# Shaping a nanobody for the FAD assembly factor SdhE

How can a binder cover greasy side chains without stranding the charges beside them? This site on SdhE from Caulobacter mirabilis poses that problem, with aromatic residues and leucines lying among lysines, acids and an arginine across helices and loops. All judgments of binding here rest on computer predictions of the interface, and neither structures nor outcomes are measured.

The target sequence is: MDDVRLKKIRLRAWRRGFREADLLLGPFADFYCPKFTTGQLDLLEALMDEADQDIYEWFLGRTPTPPQFDNEIMALLKAFDPSTGAPRLGA

The starting nanobody is: EVQLVESGGGLVQTGDSLRLSCAASGSISWFVETAWFRQAPGKQRELVARVISEDILDYADFAKVRFTISRDTAKQTVYLQMSSLRPEDTAVYYCAVVMGRRSYWGQGTQVTVSS

A model of the two together, with the target as the first chain:
């Protein structure tokens, strides 16, 4: 729907400068952004405003996800397999 | 721990409808991903239908028109409504879910469609 917004989100996801976050958020955004509603894109952008190391630690479960980010975007991220670029159940 | 049990399979004729059920039990909060897969003899397991979160639907091409995935959260049950069944739909059908970082699979239910 909003091609410019989607392109900017995907660029932000791939160009974070933290390798592990790039390799997680990049493929995640590629898969999900074309499918997300405006509200889901809002939640993703809010998450991507956070520090990459924090995001990655929450993803791994090393530290608890803060309540404000303990939402459907984080659940989707945890259920995503970055090595295949698809959800954990596969394509 | 989540346990899944499929039911509703059986032998039917071409053109029939069939509803598969998948009952979930155990320590359940919320499934971020719910799907049906199928595997015919000698073939790779393939996606039939998937619902991600509450609103992202992903159907295989063969299923887009004829099959519908749904769920009843009160019963913790996932359904696959199949219509206009064809012999090539013969397979073992598996339900699968994701909760947190873990996936769970049922043991499967056989669907056989005779010509």
């Amino acid at each position: 729907m909003d091609d410019v917004r989607l392109k900017k989100i995907r660029l932000r996801a791939w160009r974070r400068g933290f390798r592990e976050a790039d390799l997680l958020l990049g493929p995640f955004a590629d898969f999900y952004c074309p499918k997300f509603t405006t509200g889901q894109l809002d939640l993703l952008e809010a998450l991507m405003d956070e520090a990459d190391q924090d995001i990655y630690e929450w993803f791994l479960g090393r530290t608890p996800t803060p309540p404000q980010f303990d939402n459907e975007i984080m659940a989707l991220l945890k259920a995503f397999d970055p090595s295949t670029g698809a959800p954990r159940l596969g394509a | 721990e989540v346990q899944l049990v499929e039911s509703g399979g059986g032998l039917v004729q071409t053109g029939d409808s069939l509803r598969l059920s998948c009952a979930a039990s155990g320590s359940i909060s919320w499934f971020v991903e719910t799907a049906w897969f199928r595997q015919a003899p000698g073939k790779q397991r393939e996606l039939v239908a998937r619902v991600i979160s509450e609103d992202i639907l992903d159907y295989a091409d063969f299923a887009k028109v004829r099959f519908t995935i749904s769920r009843d959260t009160a019963k913790q049950t996932v359904y696959l409504q199949m219509s206009s069944l064809r012999p090539e739909d013969t397979a073992v059908y598996y339900c699968a879910v994701v909760m947190g970082r873990r996936s769970y699979w049922g043991q499967g239910t056989q669907v056989t469609v005779s010509s």

Numbering runs sequentially along each chain, without an antibody scheme. Swaps are always in the binder, and SdhE residues are marked as the target's. Each variant is built on, and compared with, the best design so far, called the current lead.

## 1. What does W30M/S53Y/D55M/V98F do?

It comes out far behind in the prediction. In the starting design, W30 in CDR1 rests on target A75, V98 in CDR3 meets target A79 and L89, and CDR2 positions 53 and 55 only graze the surface. The variant has no reliable pose. Larger side chains may crowd the interface, but no swap can be singled out.

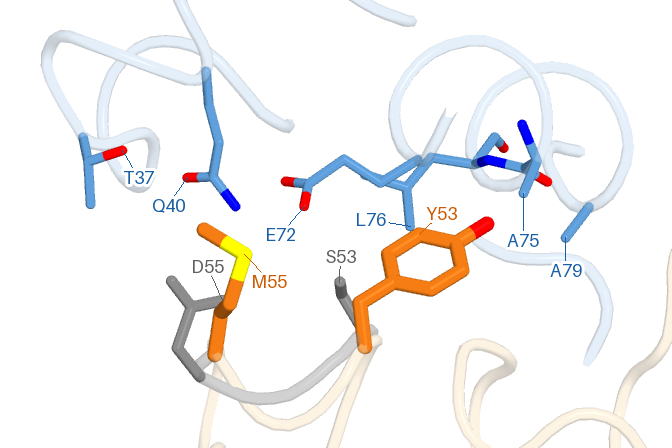
S53Y and D55M are overlaid on the earlier pose near target T37, Q40 and E72, with old side chains gray, new ones orange and target residues blue. The close-ups each come from a single predicted structure, whose polar contacts are dashed; some don't hold up in repeat predictions, and the text doesn't count them.

## 2. How does R50F/I52T/V97I/G100H fare?

Predicted binding weakens sharply, and the model cannot place the binder confidently. In CDR2, phenylalanine cannot supply R50's hydrogen bond to the target G90 backbone, and threonine offers target Y32 less hydrophobic surface than I52. Either might matter, as might the two CDR3 swaps at the fringe.

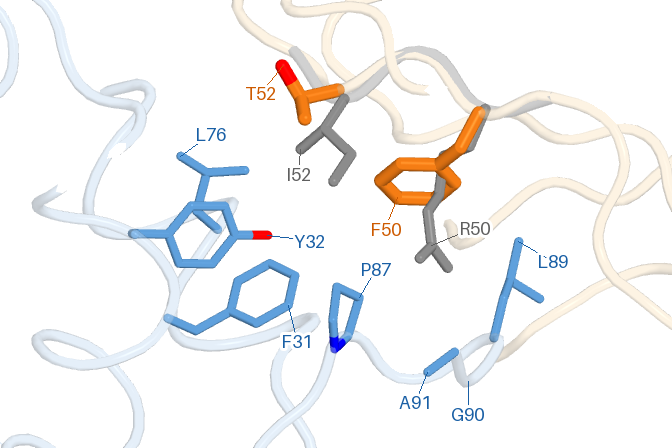
R50F and I52T are overlaid on the earlier pose near target Y32, L89 and G90.

## 3. What happens with V32A?

The prediction is essentially unchanged, so the current lead stays. The shorter CDR1 side chain gives up target A75 and L76, and W30 also leaves target A75. New packing elsewhere, including binder F31 on target E72, may compensate.

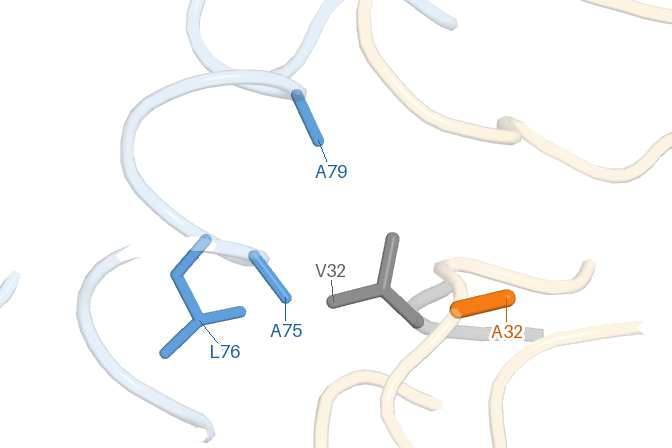
V32A is shown beside target A75, L76 and A79.

## 4. What about E33F/R50Q/G100K?

These swaps are expected to hurt badly. E33 in CDR1 lies against target L89 in the current lead, but the variant finds no dependable pose. Glutamine may be too short to replace R50's backbone bond, though added bulk at 33 or 100 could also be responsible.

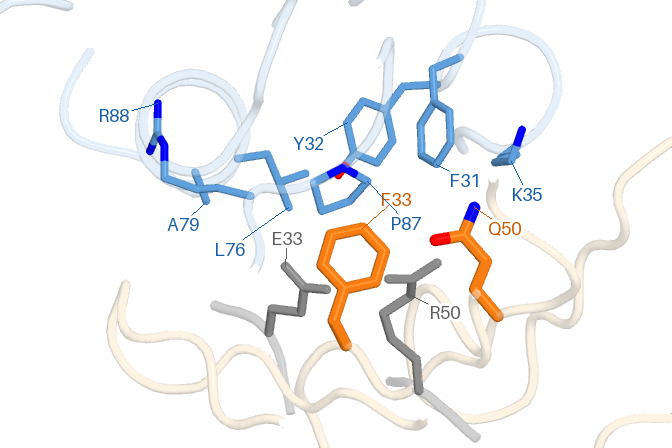
E33F and R50Q are shown with target Y32, L76 and P87.

## 5. How does S53H change things?

It comes out ahead in the prediction and becomes the current lead. Serine only brushes target E72 and L76, whereas histidine packs against target E72, plausibly a good match of polar ring and acid. Binder E33 also gains a hydrogen bond to the target L89 backbone, and I52 reaches target F31.

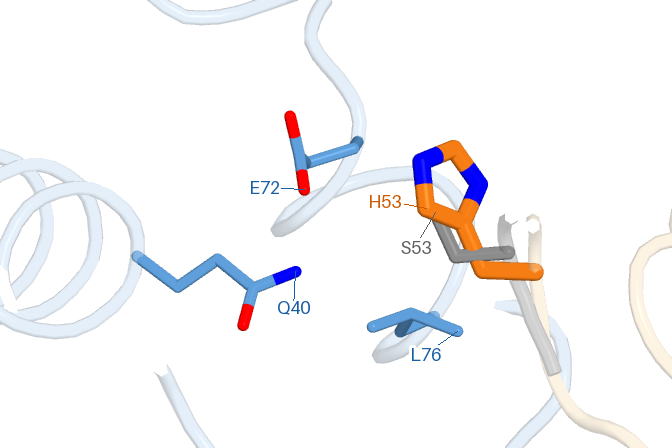
S53H is shown beside target Q40, E72 and L76.

## 6. What follows from T34V/I52L/R102T?

This variant is predicted to strengthen binding greatly, and all three swaps carry forward. L52 keeps target F31 and Y32 and adds target P87, while H53 gains target L76. Leucine's branching may suit this hydrophobic patch better. Positions 34 and 102 make no lasting contact before or after, but indirect effects remain possible.

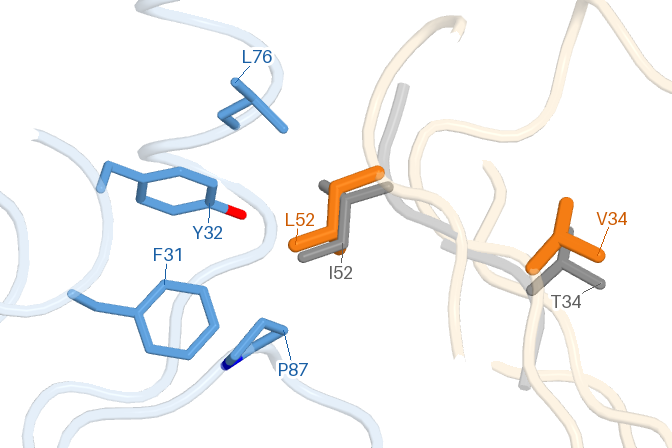
I52L and T34V are shown with target F31, Y32, L76 and P87.

## 7. Where does E33D/A35W/I56M land?

It lands far behind in the prediction, without a trustworthy pose. In the current lead, E33 and the small A35 border target L89, while I56 in CDR2 covers target K35 and F36. Tryptophan may take up room that the target's leucine needs, though it is not tested alone.

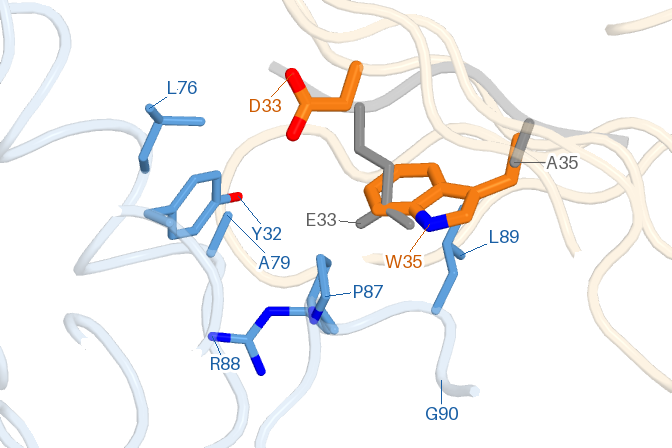
A35W and E33D are overlaid on the earlier pose around target L89.

## 8. What does V32A/E33P/D58E/S103E do?

It is predicted to weaken binding severely. A32 and P33 surrender most of their packing on target A75, L76, A79 and L89, and E58 in CDR2 loosens from target F31 and K35. R50 and R101 lose their bonds to the target backbone. New contacts, from E103 to target R88 and L89 and from binder F31 to target N71, E72 and A75, apparently fall short.

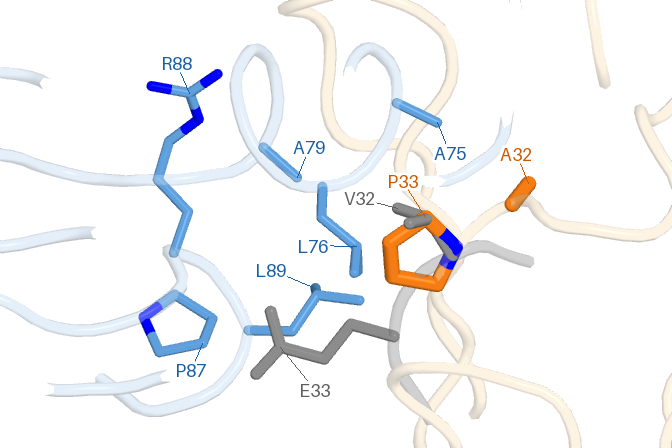
E33P and V32A are shown beside target L76, A79 and L89.

## 9. What is the effect of L57S?

This lone swap is expected to hurt considerably. L57 only skims target K35, serine makes no stable contact, and neighboring D58 loses its packing on that lysine. Such small changes hardly explain the drop, so leucine may help support CDR2 itself.

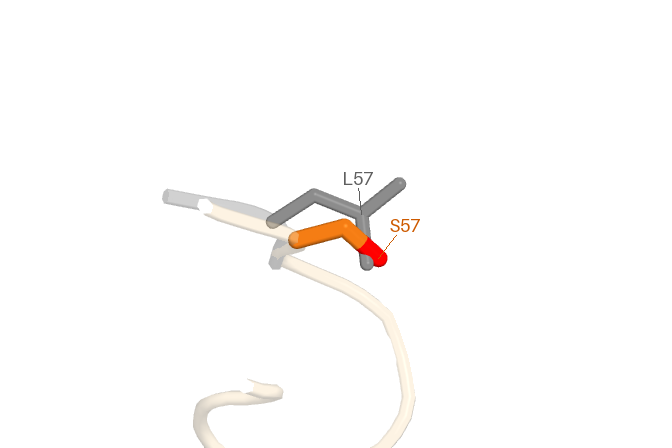
L57S is shown with no target residue close enough to draw.

## 10. How does D55N/L57I/S103D compare?

The prediction puts it far behind. D103 in CDR3 forms a salt bridge with target R88, and H53 hydrogen-bonds to target E72, but N55 only grazes target T37 and Q40. Meanwhile V32 leaves target A79, R50 loses its bond to target G90, and positions 57 and 58 slip off target K35. Replacing L57 is again a suspect.

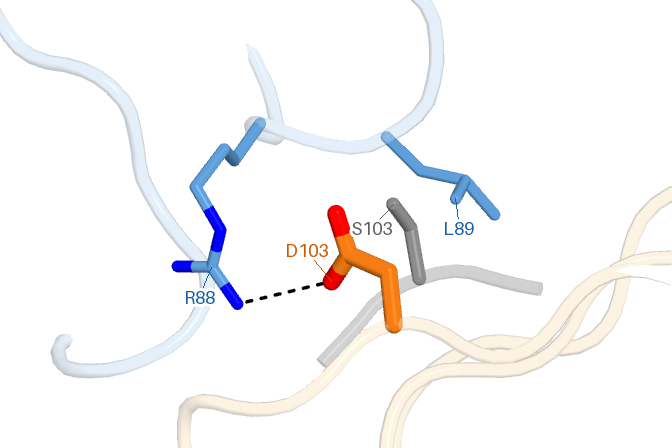
S103D is shown beside target R88 and L89.

## 11. What comes of V32A/E33P/H53A/D55N?

It is predicted to strengthen binding and becomes the current lead. N55 hydrogen-bonds to target Q40 and the target K35 backbone, where aspartate had no steady partner; an amide can donate bonds as well as accept them. Positions 32, 33 and 53 shed packing and R50 loses its bond to target G90, while binder F31 settles on target N71, E72 and A75. V32A/E33P also appears in variant 8 and D55N in variant 10, so the combination seems to matter.

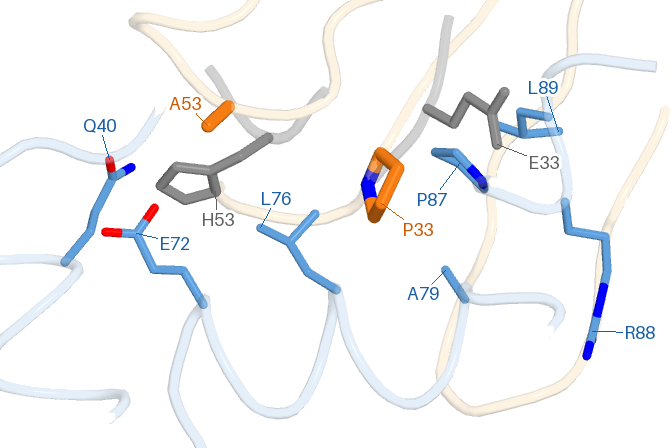
E33P and H53A are shown with target E72, L76 and L89.

## 12. What about R50S/A53G/I56G/G100A?

Predicted binding falls steeply, and no convincing pose emerges. Serine probably cannot reach the target L89 backbone, which R50 now bonds to, and glycine removes I56's packing on target Y32, K35 and F36. Two new glycines may also loosen CDR2. Position 100 has little contact to lose.

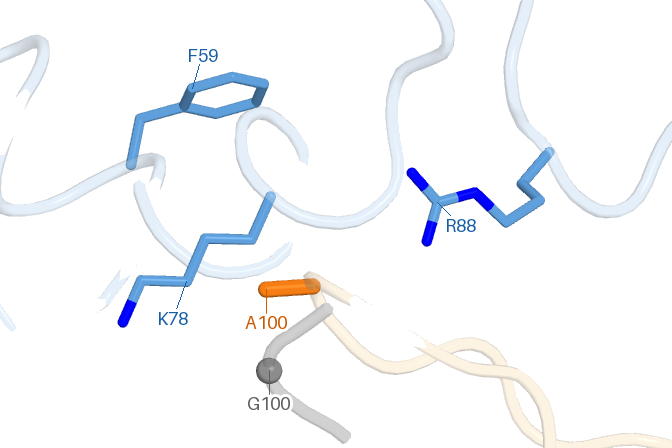
G100A is overlaid on the earlier pose near target F59, K78 and R88.

## 13. How does I56W/V98L/S103D turn out?

It comes out far behind in the prediction. W56 trades target F36 for target F31, L98 adds target R88, and D103 pairs with that arginine's charge. However, R101 loses its packing on target L60 and its backbone bond to target R88. The new contacts may come at the expense of a better CDR3 fit.

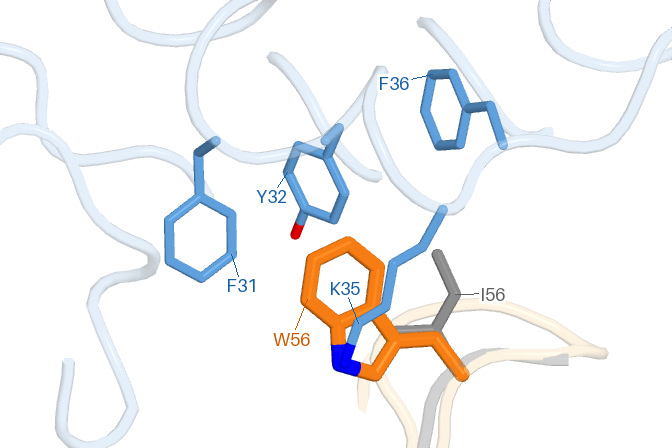
I56W is shown among target F31, Y32, K35 and F36.

## 14. What happens with L52D?

The swap is predicted to weaken binding drastically. Leucine nestles against target F31, Y32 and P87, whereas aspartate holds no contact and the pose shifts. The likely reason is the cost of taking a carboxylate out of water and setting it against hydrophobic rings.

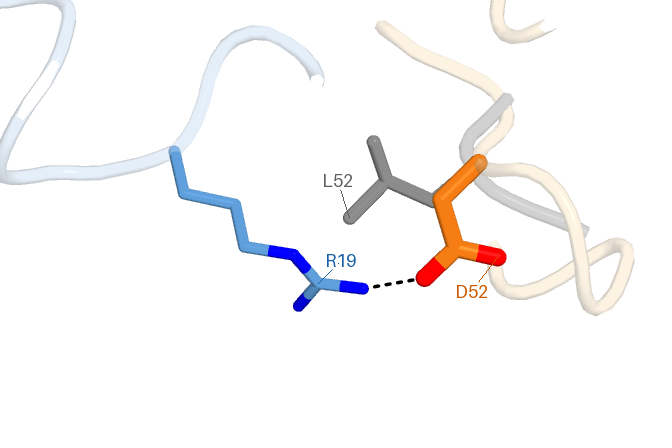
L52D is shown near target R19, with the old binder laid onto the new pose.

## 15. What does F31Y/G100A/R101Y bring?

It is expected to hurt, though less drastically. Binder Y31 keeps only target E72, losing target N71 and A75. Y101 retains target L60 and K78 but drops target F59 and the backbone bond to target R88, and R50 loses its backbone bond too. A100's new contacts with target F59 and K78, and the removal of a like charge near target R88, seem insufficient.

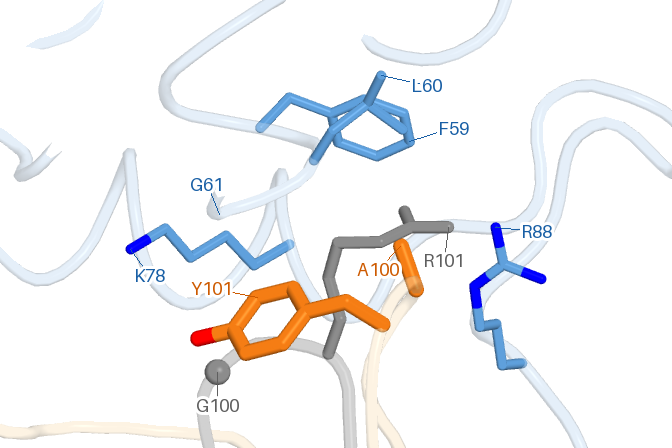
R101Y and G100A are shown with target F59, L60, K78 and R88.

## 16. How does N55L/R101Q/T102W/S103Y fare?

It finishes far behind in the prediction. Leucine cannot make N55's hydrogen bonds. Q101 bonds to the target F59 backbone but lacks arginine's broad packing, and W102 finds no steady partner. Y103 gains target R88 and L89, apparently too little to offset these losses.

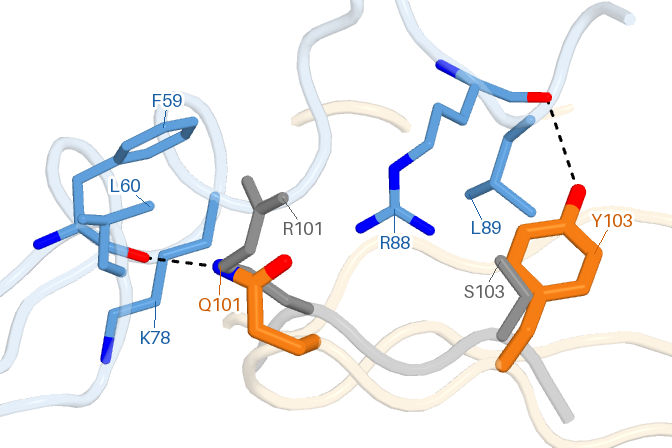
R101Q and S103Y are shown with target F59, R88 and L89.

## 17. Where does P33R/R101F/T102K/S103Y stand?

Its predicted binding is much weaker, with no credible pose. R33 may crowd the hydrophobic space by target L76, A79 and L89, while K102 could be repelled by target R88. R101 is replaced as well, so the cause stays uncertain.

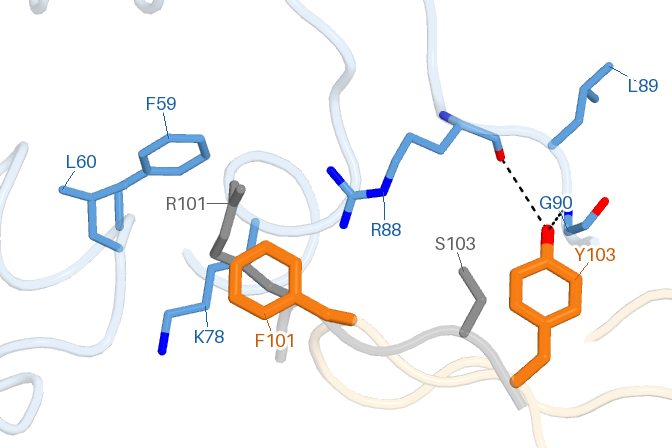
R101F and S103Y are shown with target F59, K78, R88 and L89.

## 18. What is the effect of M99R?

The prediction stays about level, and the swap is not kept. Neither side chain at this CDR3 position holds a target contact, which probably explains why the charge is tolerated.

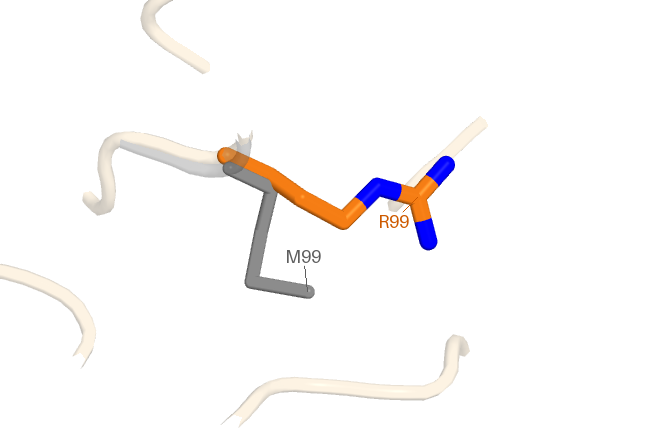
M99R is shown with no target residue near enough to draw.

## What does this target want from a binder?

The best design is variant 11, far ahead of the start in the prediction and with a confidently modelled interface. It carries V32A/E33P/T34V/I52L/S53A/D55N/R102T.

Its sequence is: EVQLVESGGGLVQTGDSLRLSCAASGSISWFAPVAWFRQAPGKQRELVARVLAENILDYADFAKVRFTISRDTAKQTVYLQMSSLRPEDTAVYYCAVVMGRTSYWGQGTQVTVSS

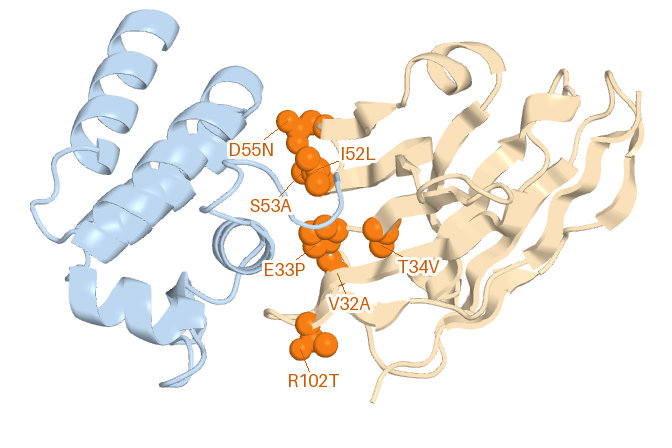
The final complex shows the target in pale blue and the binder in pale orange, with side chains that differ from the start as orange spheres.

The predictions favor hydrophobic cover for two patches. Binder A35, V98 and framework F37 surround target L89, while L52 and I56 cover target F31, Y32, K35, F36 and P87. Binder F31 adds a ring against target N71, E72 and A75.

They also favor polar groups that reach the target's backbone: R50 to target L89, and N55 to target K35 as well as the Q40 side chain. R101 lays its long side chain across target F59, L60 and K78.

The clearest things to avoid are aspartate at 52 and serine at 57, each predicted to be very costly alone. Every variant that replaces R50 or R101, enlarges V98 or puts an acid at 103 also falls behind, though always alongside other swaps. In these predictions, a new salt bridge is no guarantee of a better overall fit.